# Reading a nanobody interface with a suppressor of fused domain protein

The target is a suppressor of fused domain protein from Actinomycetes. Its binding site combines an exposed strand with neighbouring helices and loops.

Target sequence: MTEIVYDNLPDGLLTVLTYGLSLAEHPDWQLGSPELCLSVNSANVIWAHAVGFLAEQLRGTCPFGYGSTINFGERIVPESEMTAFCVSAPLVLDRGDCLGIDVGPAGHESHDVINIQGMYPIHEVERQFINEYGLAAFWKSDWEPANVLRRPAI

Starting nanobody sequence: QVQLQESGGGLVQAGGSLRLSCTTSGFISSIVKISWFRQAPGEEREFVGAIRLKSGSTDYADSVKGRFTISRDNAKNTFYLQMNSLKTEDTAVYYCAARSFRRGRSLDIDIYWGQGTQVTVSS

Structure prediction before any mutation:
């Protein structure tokens, strides 16, 4: 599992993209395999390592589909109270840049088509809300997706 | 609501053996995988190995392959990490972790951590 880290790209954000998750298999990956993207207003590379850790440890178990939540089980970094993630469209990538990316030779199966999924740090109460009411209901809240120091939106 | 408790850590000479236990309690029927991690001072937590509960299949980090073995007791509530041919670089706090998978309105993955047990390998 490899993590590609972009410091201050876009300005004020640390952005990570994983490479290696899409090489695993999952029965739900019929139309493309995921790689993960995170963008946060922090210089702490532990955010990137956490995403890489989850990609490595949950490959083959978690489909990383939109609306999935992941309880990290502890604070992700010491300076943030967030302990979880939710999966949605990437913050810093256009739809055309994150869906249906064909990286393989012609005629190969879904392992050669990549979908980039956004990983969003969230609070425990927000994880519970998403599990109860769904991701769409949570997005109706007014929250700053890249702000890892924000208070809970709900 | 899964609780994990590690035990069996201690001081051992290089080349020696030690067996760690991870006892699970609570809603254990949702657990799909038990993993062992370790963390030396000033370092990040490192994967050691895992066992999938459904298949019984195991996977290990390259640094411990052939030396460490994960097993499960007949009651399926305790998991072991057998550590043989120990080296000083195996010195760390060892953690067991459980992963559960739940479906509701959304798909949810939980990671539960134990408190850790110290293993010290002296030369």
């Amino acid at each position: 599992m490899t993590e590609i880290v972009y410091d201050n790209l876009p300005d004020g954000l640390l952005t990570v993209l994983t490479y290696g998750l899409s090489l695993a298999e999952h029965p739900d990956w019929q139309l493309g395999s995921p790689e993960l993207c995170l963008s946060v207003n922090s210089a702490n590379v532990i955010w990137a390592h956490a995403v890489g850790f989850l990609a490595e440890q949950l490959r083959g178990t978690c489909p990383f589909g939109y609306g999935s939540t992941i309880n990290f089980g502890e604070r992700i970094v010491p300076e943030s109270e967030m302990t979880a993630f939710c999966v949605s469209a990437p913050l810093v990538l256009d739809r055309g840049d994150c869906l249906g990316i064909d990286v393989g030779p012609a005629g190969h199966e879904s392992h050669d088509v990549i979908n980039i999924q956004g990983m969003y740090p969230i609070h425990e109460v927000e994880r519970q809300f998403i599990n109860e009411y769904g991701l769409a209901a949570f997005w109706k809240s007014d929250w700053e997706p890249a702000n890892v120091l924000r208070r809970p939106a709900i | 609501q899964v609780q994990l408790q590690e035990s069996g850590g201690g001081l051992v000479q290089a080349g020696g053996s030690l067996r760690l236990s991870c006892t699970t309690s609570g809603f254990i029927s949702s657990i799909v995988k038990i993993s062992w991690f370790r963390q030396a001072p000033g370092e990040e937590r490192e994967f050691v190995g895992a066992i999938r509960l459904k298949s019984g299949s195991t996977d290990y980090a390259d640094s411990v392959k052939g030396r460490f073995t994960i097993s499960r007791d007949n009651a399926k509530n305790t998991f072991y990490l057998q550590m043989n041919s120990l080296k000083t670089e195996d010195t760390a706090v060892y953690y067991c972790a459980a992963r559960s998978f739940r479906r509701g309105r959304s798909l949810d993955i939980d990671i539960y951590w134990g408190q850790g047990t110290q293993v010290t390998v002296s030369s």

All structures and binding outcomes here are computed, not measured. Numbering runs sequentially along each chain rather than following an antibody scheme.

The nanobody's third binding loop, CDR3, pairs its backbone with target strand residues Thr69 and Asn71. Nearby, the target offers a hydrophobic patch (Phe53, Leu54 and Leu58) and a more polar helix bearing Arg127. Each candidate adds substitutions to the reference, the best nanobody so far, and is compared with it.

## F101V

Binder Phe101, in CDR3, only grazes target Thr61. On this prediction, F101V would make binding stronger, and the candidate becomes the reference. Valine makes no lasting target contact, so the contacts leave the gain unexplained.

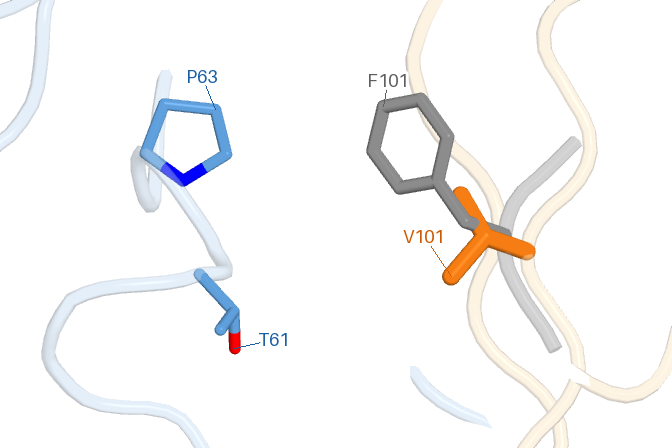
F101V near target Thr61 and Pro63, with the old side chain gray, the new one orange and target residues blue. Each close-up shows one of several predicted models, with close polar atoms joined by dashes; the description keeps to bonds found in a majority of the models.

## I111A

Binder Ile111, late in CDR3, forms a backbone hydrogen bond with target Asn71. I111A is likely a large setback, and the reference stands. The candidate cannot be placed confidently on the target. Alanine has the same backbone groups, which suggests that the missing hydrophobic bulk matters.

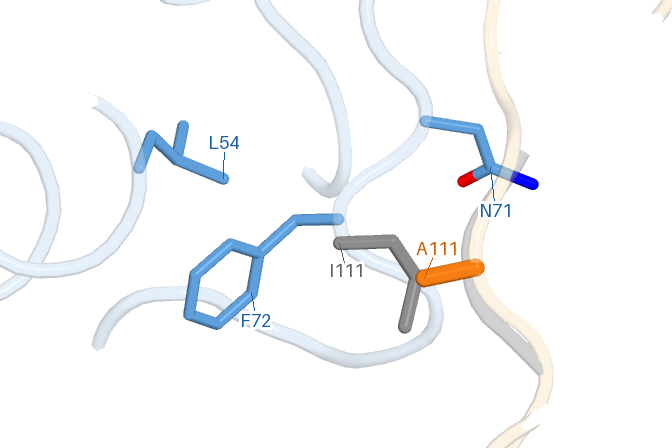
I111A, laid onto the earlier design's pose, with target Leu54, Asn71 and Phe72.

## D110Y

Binder Asp110, also in CDR3, rests against and hydrogen-bonds to target Asn71, and forms a salt bridge with target Arg127. With D110Y, predicted binding is greatly diminished, so aspartate stays. No reliable pose emerges; the aromatic ring may be too large for this polar spot.

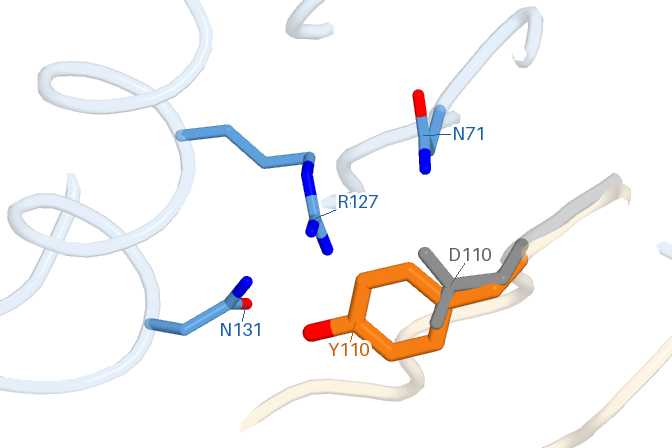
D110Y with target Asn71, Arg127 and Asn131.

## R103K

Binder Arg103 lies in CDR3 without a persistent target contact. With R103K, modelled binding holds steady, and the reference is unchanged. Lysine keeps the positive charge and also finds no partner, so the interface probably notices little.

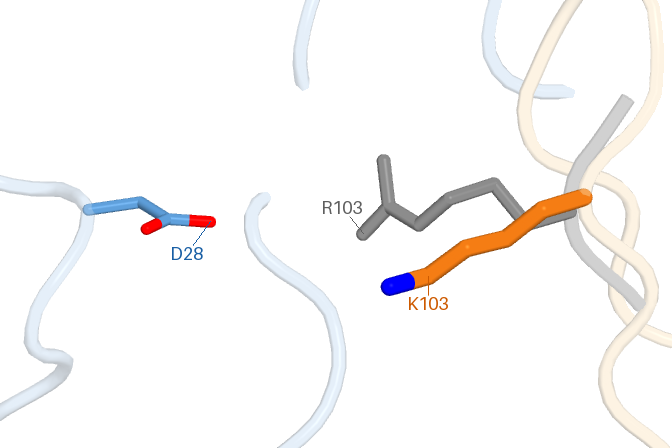
R103K with target Asp28.

## S106H and I109H

In CDR3, binder Ser106 touches target Gly67 and hydrogen-bonds to its backbone. Binder Ile109 lies against target Leu58 and Cys62 while pairing with the strand. The predicted outcome of two histidines is a large loss of affinity, and neither is kept. The binding arrangement becomes uncertain. A polar ring may suit Ile109's hydrophobic surroundings poorly, but either substitution could be responsible.

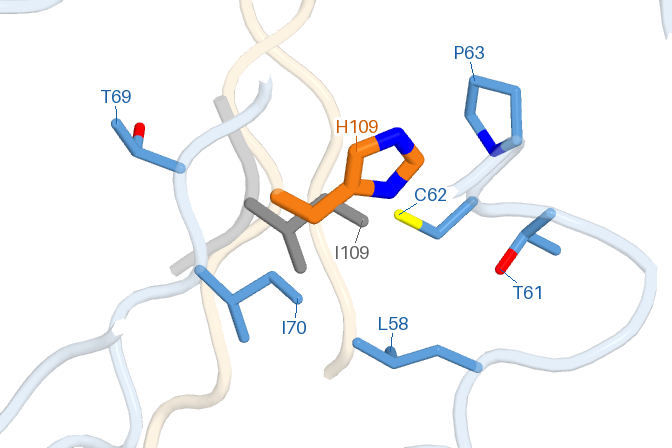
I109H with target Leu58, Cys62, Thr69 and Ile70.

## R99L and S106G

Binder Arg99, in CDR3, lies against target Leu58 and Thr61, hydrogen-bonding to the latter and to the target's Gln57 backbone. Binder Ser106 bonds to target Gly67. On this prediction, R99L with S106G would make binding much stronger, and both enter the reference.

Leucine retains the packing without the hydrogen bonds, while glycine has no regular contact. Binder Lys33 picks up the target's Gln57 backbone, and binder Glu44 loses a hydrogen bond to target His49. Leucine may pack more economically, or glycine may ease the loop's turn; their contributions cannot be separated.

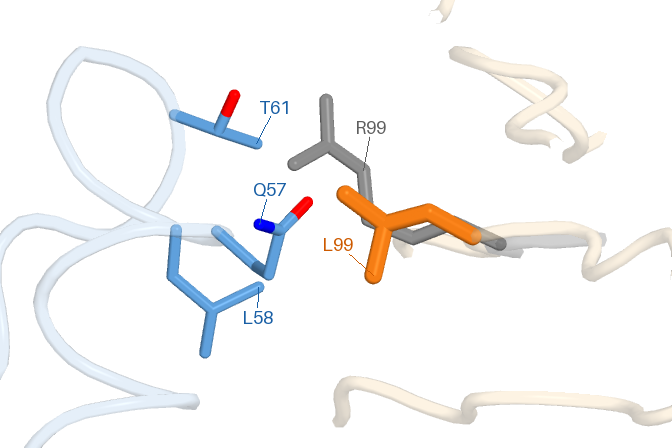
R99L with target Gln57, Leu58 and Thr61.

## D110Q

This substitution removes the charge from binder Asp110, the partner of target Asn71 and Arg127. D110Q is likely a wash and is not carried forward. Glutamine keeps the Asn71 contacts but loses the salt bridge, while binder Glu44 regains target His49 and binder Arg105 reaches target Asn131. The bridge seems dispensable, or its loss is offset.

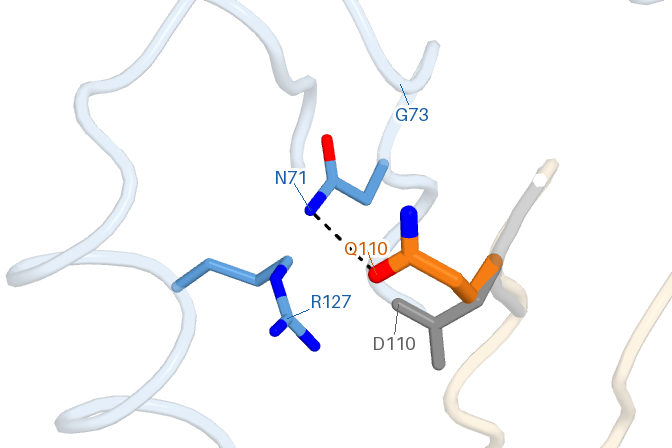
D110Q with target Asn71, Gly73 and Arg127.

## R105I

Binder Arg105, in CDR3, hydrogen-bonds to the target's Glu132 backbone and leans on target Tyr133 and Gly134. With R105I, predicted binding is preserved, and the reference stands. Isoleucine keeps only the packing, suggesting that the charge and hydrogen bond add little overall.

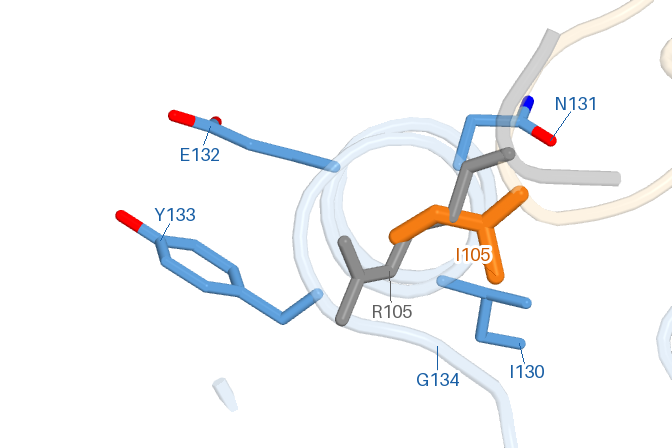
R105I with target Glu132, Tyr133 and Gly134.

## I111T

Binder Ile111, paired through its backbone with target Asn71, becomes the smaller, more polar threonine. Modelled binding deteriorates, so isoleucine stays. Threonine preserves the pairing and adds a hydrogen bond to the same target backbone, and other contacts appear, including binder Ser35 with target Gln57. Extra hydrogen bonds apparently cannot replace hydrophobic bulk here, perhaps because polar groups must shed water to form them.

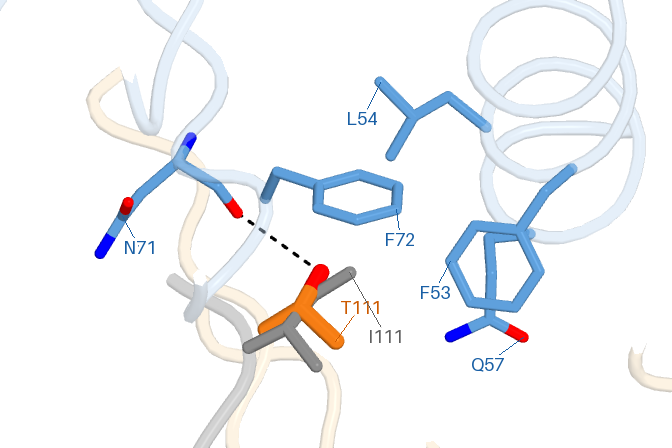
I111T with target Phe53, Leu54, Gln57 and Asn71.

## R105N and I111V

Binder Arg105 contacts target Glu132 through Gly134, while binder Ile111 pairs with target Asn71. For R105N with I111V, the prediction is a large loss of affinity, and both are dropped. Asparagine bonds to the target's Asn131 and Glu132 backbones but loses the packing; valine keeps the strand pairing. Reduced nonpolar surface at either position could explain the result.

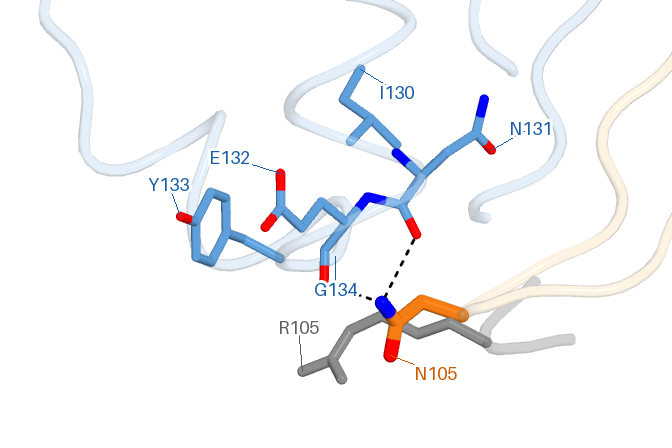
R105N with target Asn131, Glu132, Tyr133 and Gly134.

## D110W and I111Y

Binder Asp110 and Ile111 both engage target Asn71, and the aspartate also reaches target Arg127. On this prediction, D110W with I111Y would make binding much weaker, so neither is kept. Tryptophan touches both of aspartate's partners without the polar bonds. Tyrosine stays paired and meets target Phe53 and Leu54. Crowding by tryptophan would fit the D110Y result, though burying tyrosine's hydroxyl could also be costly.

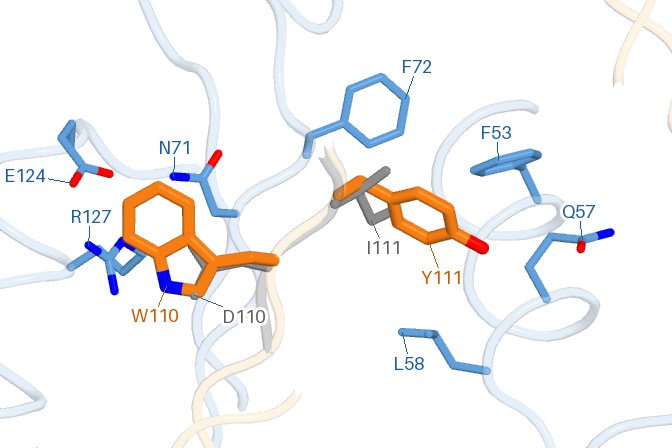
D110W and I111Y with target Phe53, Leu58, Asn71 and Arg127.

## D110P

Binder Asp110 contacts target Asn71 and Arg127 from between two strand-pairing residues. D110P is likely a major setback, and the reference stands. Proline merely brushes Asn71 and loses both polar bonds, while binder Arg105 loses its bond to target Glu132. Proline's ring restricts the backbone and removes its amide hydrogen, probably straining this extended segment.

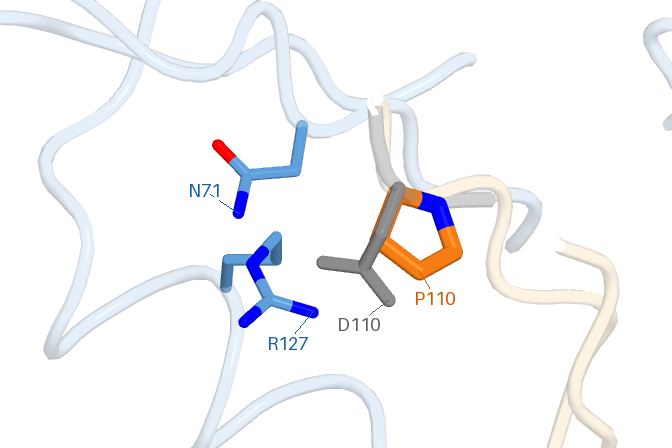
D110P with target Asn71 and Arg127.

## S29F

Binder Ser29 sits in the first binding loop, CDR1, without sustained target contact. With S29F, predicted binding is preserved, and serine is retained. Phenylalanine also finds no partner, presumably because it is too distant.

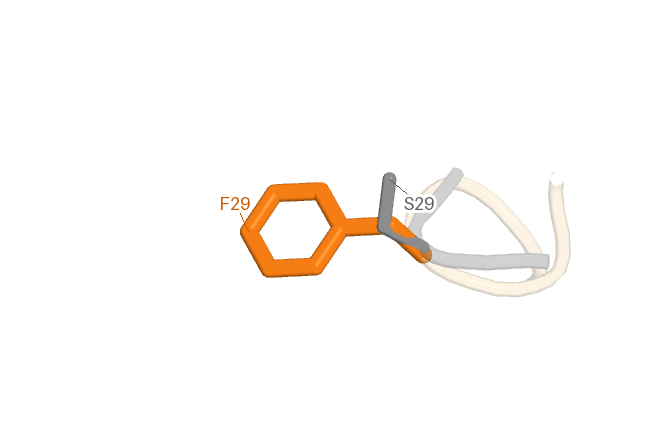
S29F, with no target residue close enough to draw.

## I111F

Here binder Ile111, whose regular contact is its backbone bond to target Asn71, becomes aromatic. Modelled binding holds steady against the reference, which stays. Phenylalanine keeps that bond and reaches target Phe53, Leu54, Gln57 and Leu58. The patch seems to accept a larger hydrophobic group without rewarding the extra contact.

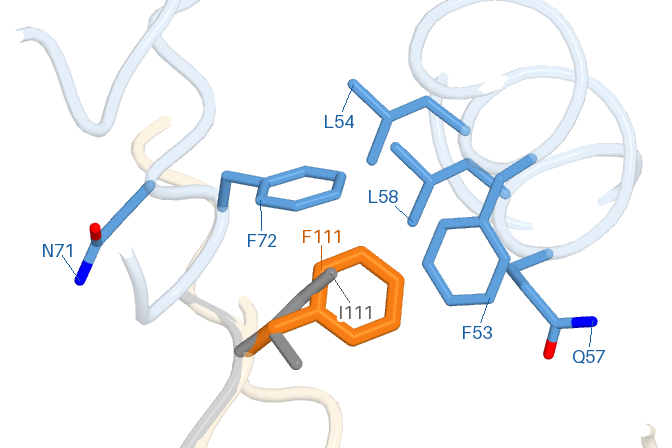
I111F with target Phe53, Leu54, Gln57 and Leu58.

## D110S

This substitution shortens binder Asp110, which bonds to target Asn71 and Arg127. The predicted outcome is a gain of affinity, and D110S joins the reference. Serine rests on Asn71 with neither polar bond, while binder Glu44 bonds to target His49 and binder Arg105 touches target Asn131. Those additions also accompany D110Q, so they cannot alone explain the gain. A compact, neutral side chain may simply fit more easily.

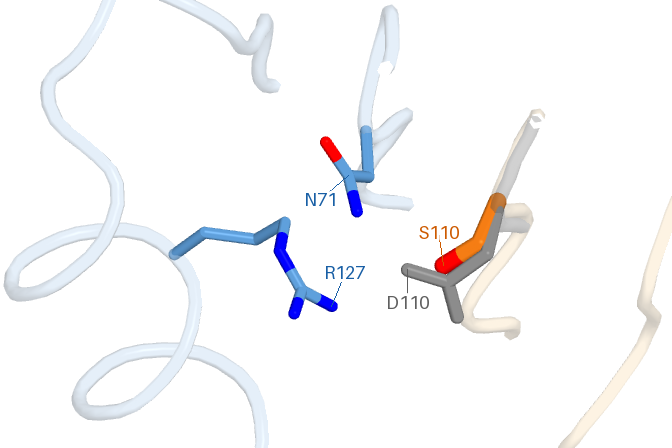
D110S with target Asn71 and Arg127.

## S35N and L99D

Binder Ser35, in CDR1, skims target Gln57, and binder Leu99 rests on target Leu58 and Thr61. On this prediction, S35N with L99D would leave binding about the same, and neither is adopted. Both new residues hydrogen-bond to target Gln57. Binder Ser110 gains a bond to target Asn71 and binder Ile111 meets target Phe53. These gains may balance the loss of leucine's packing and of binder Glu44's bond.

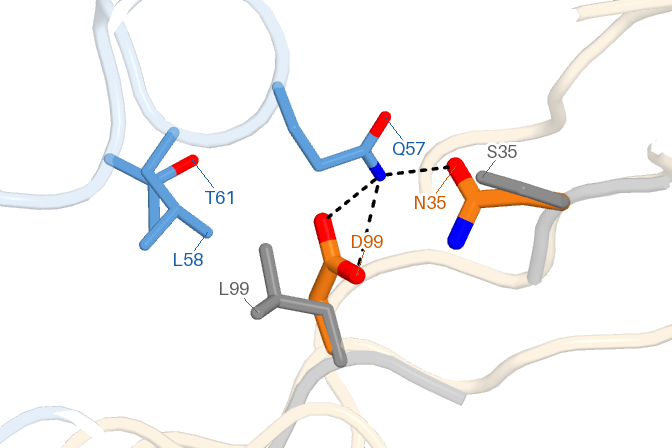
S35N and L99D with target Gln57, Leu58 and Thr61.

## I28T and S110N

Binder Ile28, in CDR1, has no stable target contact, while binder Ser110 touches target Asn71. I28T with S110N is likely a wash, leaving the reference unchanged. Threonine remains unengaged, and asparagine adds a hydrogen bond to Asn71. The result is consistent with compact, neutral residues suiting position 110.

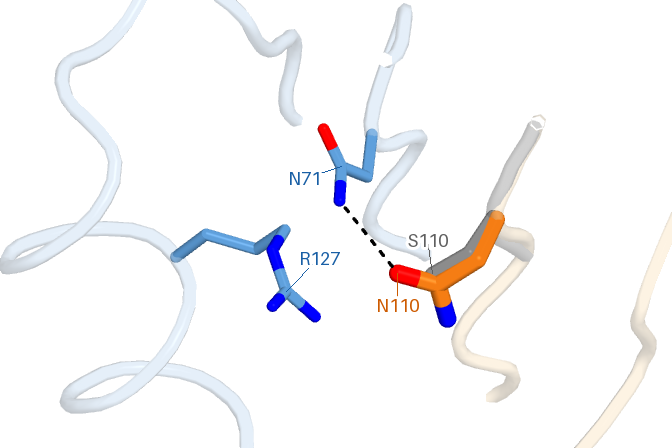
S110N with target Asn71 and Arg127.

## I109M

Binder Ile109 pairs with the target strand and nestles against target Leu58 and Cys62. With I109M, predicted binding is preserved, and isoleucine stays. Methionine keeps the pairing and the cysteine contact, trading target Leu58 for Thr61. Its flexible hydrophobic chain probably serves a similar purpose.

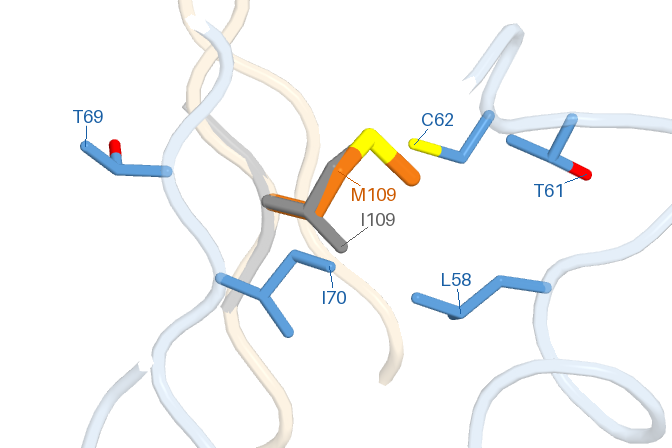
I109M with target Leu58, Thr61 and Cys62.

## R99L, F101V, S106G and D110S together

The best design overall carries these four substitutions. It is predicted to bind far better than the starting nanobody, with a confidently modelled interface.

Final sequence: QVQLQESGGGLVQAGGSLRLSCTTSGFISSIVKISWFRQAPGEEREFVGAIRLKSGSTDYADSVKGRFTISRDNAKNTFYLQMNSLKTEDTAVYYCAALSVRRGRGLDISIYWGQGTQVTVSS

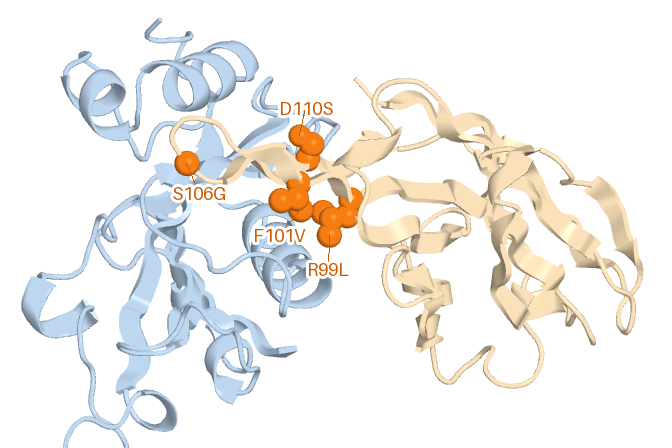
The final complex, with the target pale blue, the binder pale orange and side chains that differ from the start as orange spheres.

## What this target wants from a binder

The predictions favor a CDR3 whose Leu107, Ile109 and Ile111 backbones pair with target Thr69 and Asn71. Around it, binder Phe37 and Trp113 cover target Phe53, while binder Arg45 and Asp108 form salt bridges with target Glu74 and Arg127, respectively. No candidate tests those surrounding residues.

On the binder, the favored side chains are isoleucine or phenylalanine at 111, isoleucine or methionine at 109, and something small and neutral at 110. Position 105 accepts arginine or isoleucine against target Tyr133 and Gly134. Leu99 and Gly106 are favored as a pair, and valine is preferred to phenylalanine at 101.

The predictions argue against small or polar residues at 111, proline or bulky aromatics at 110, and histidines together at 106 and 109. Across this site, a suitable fit appears to matter more than additional contacts.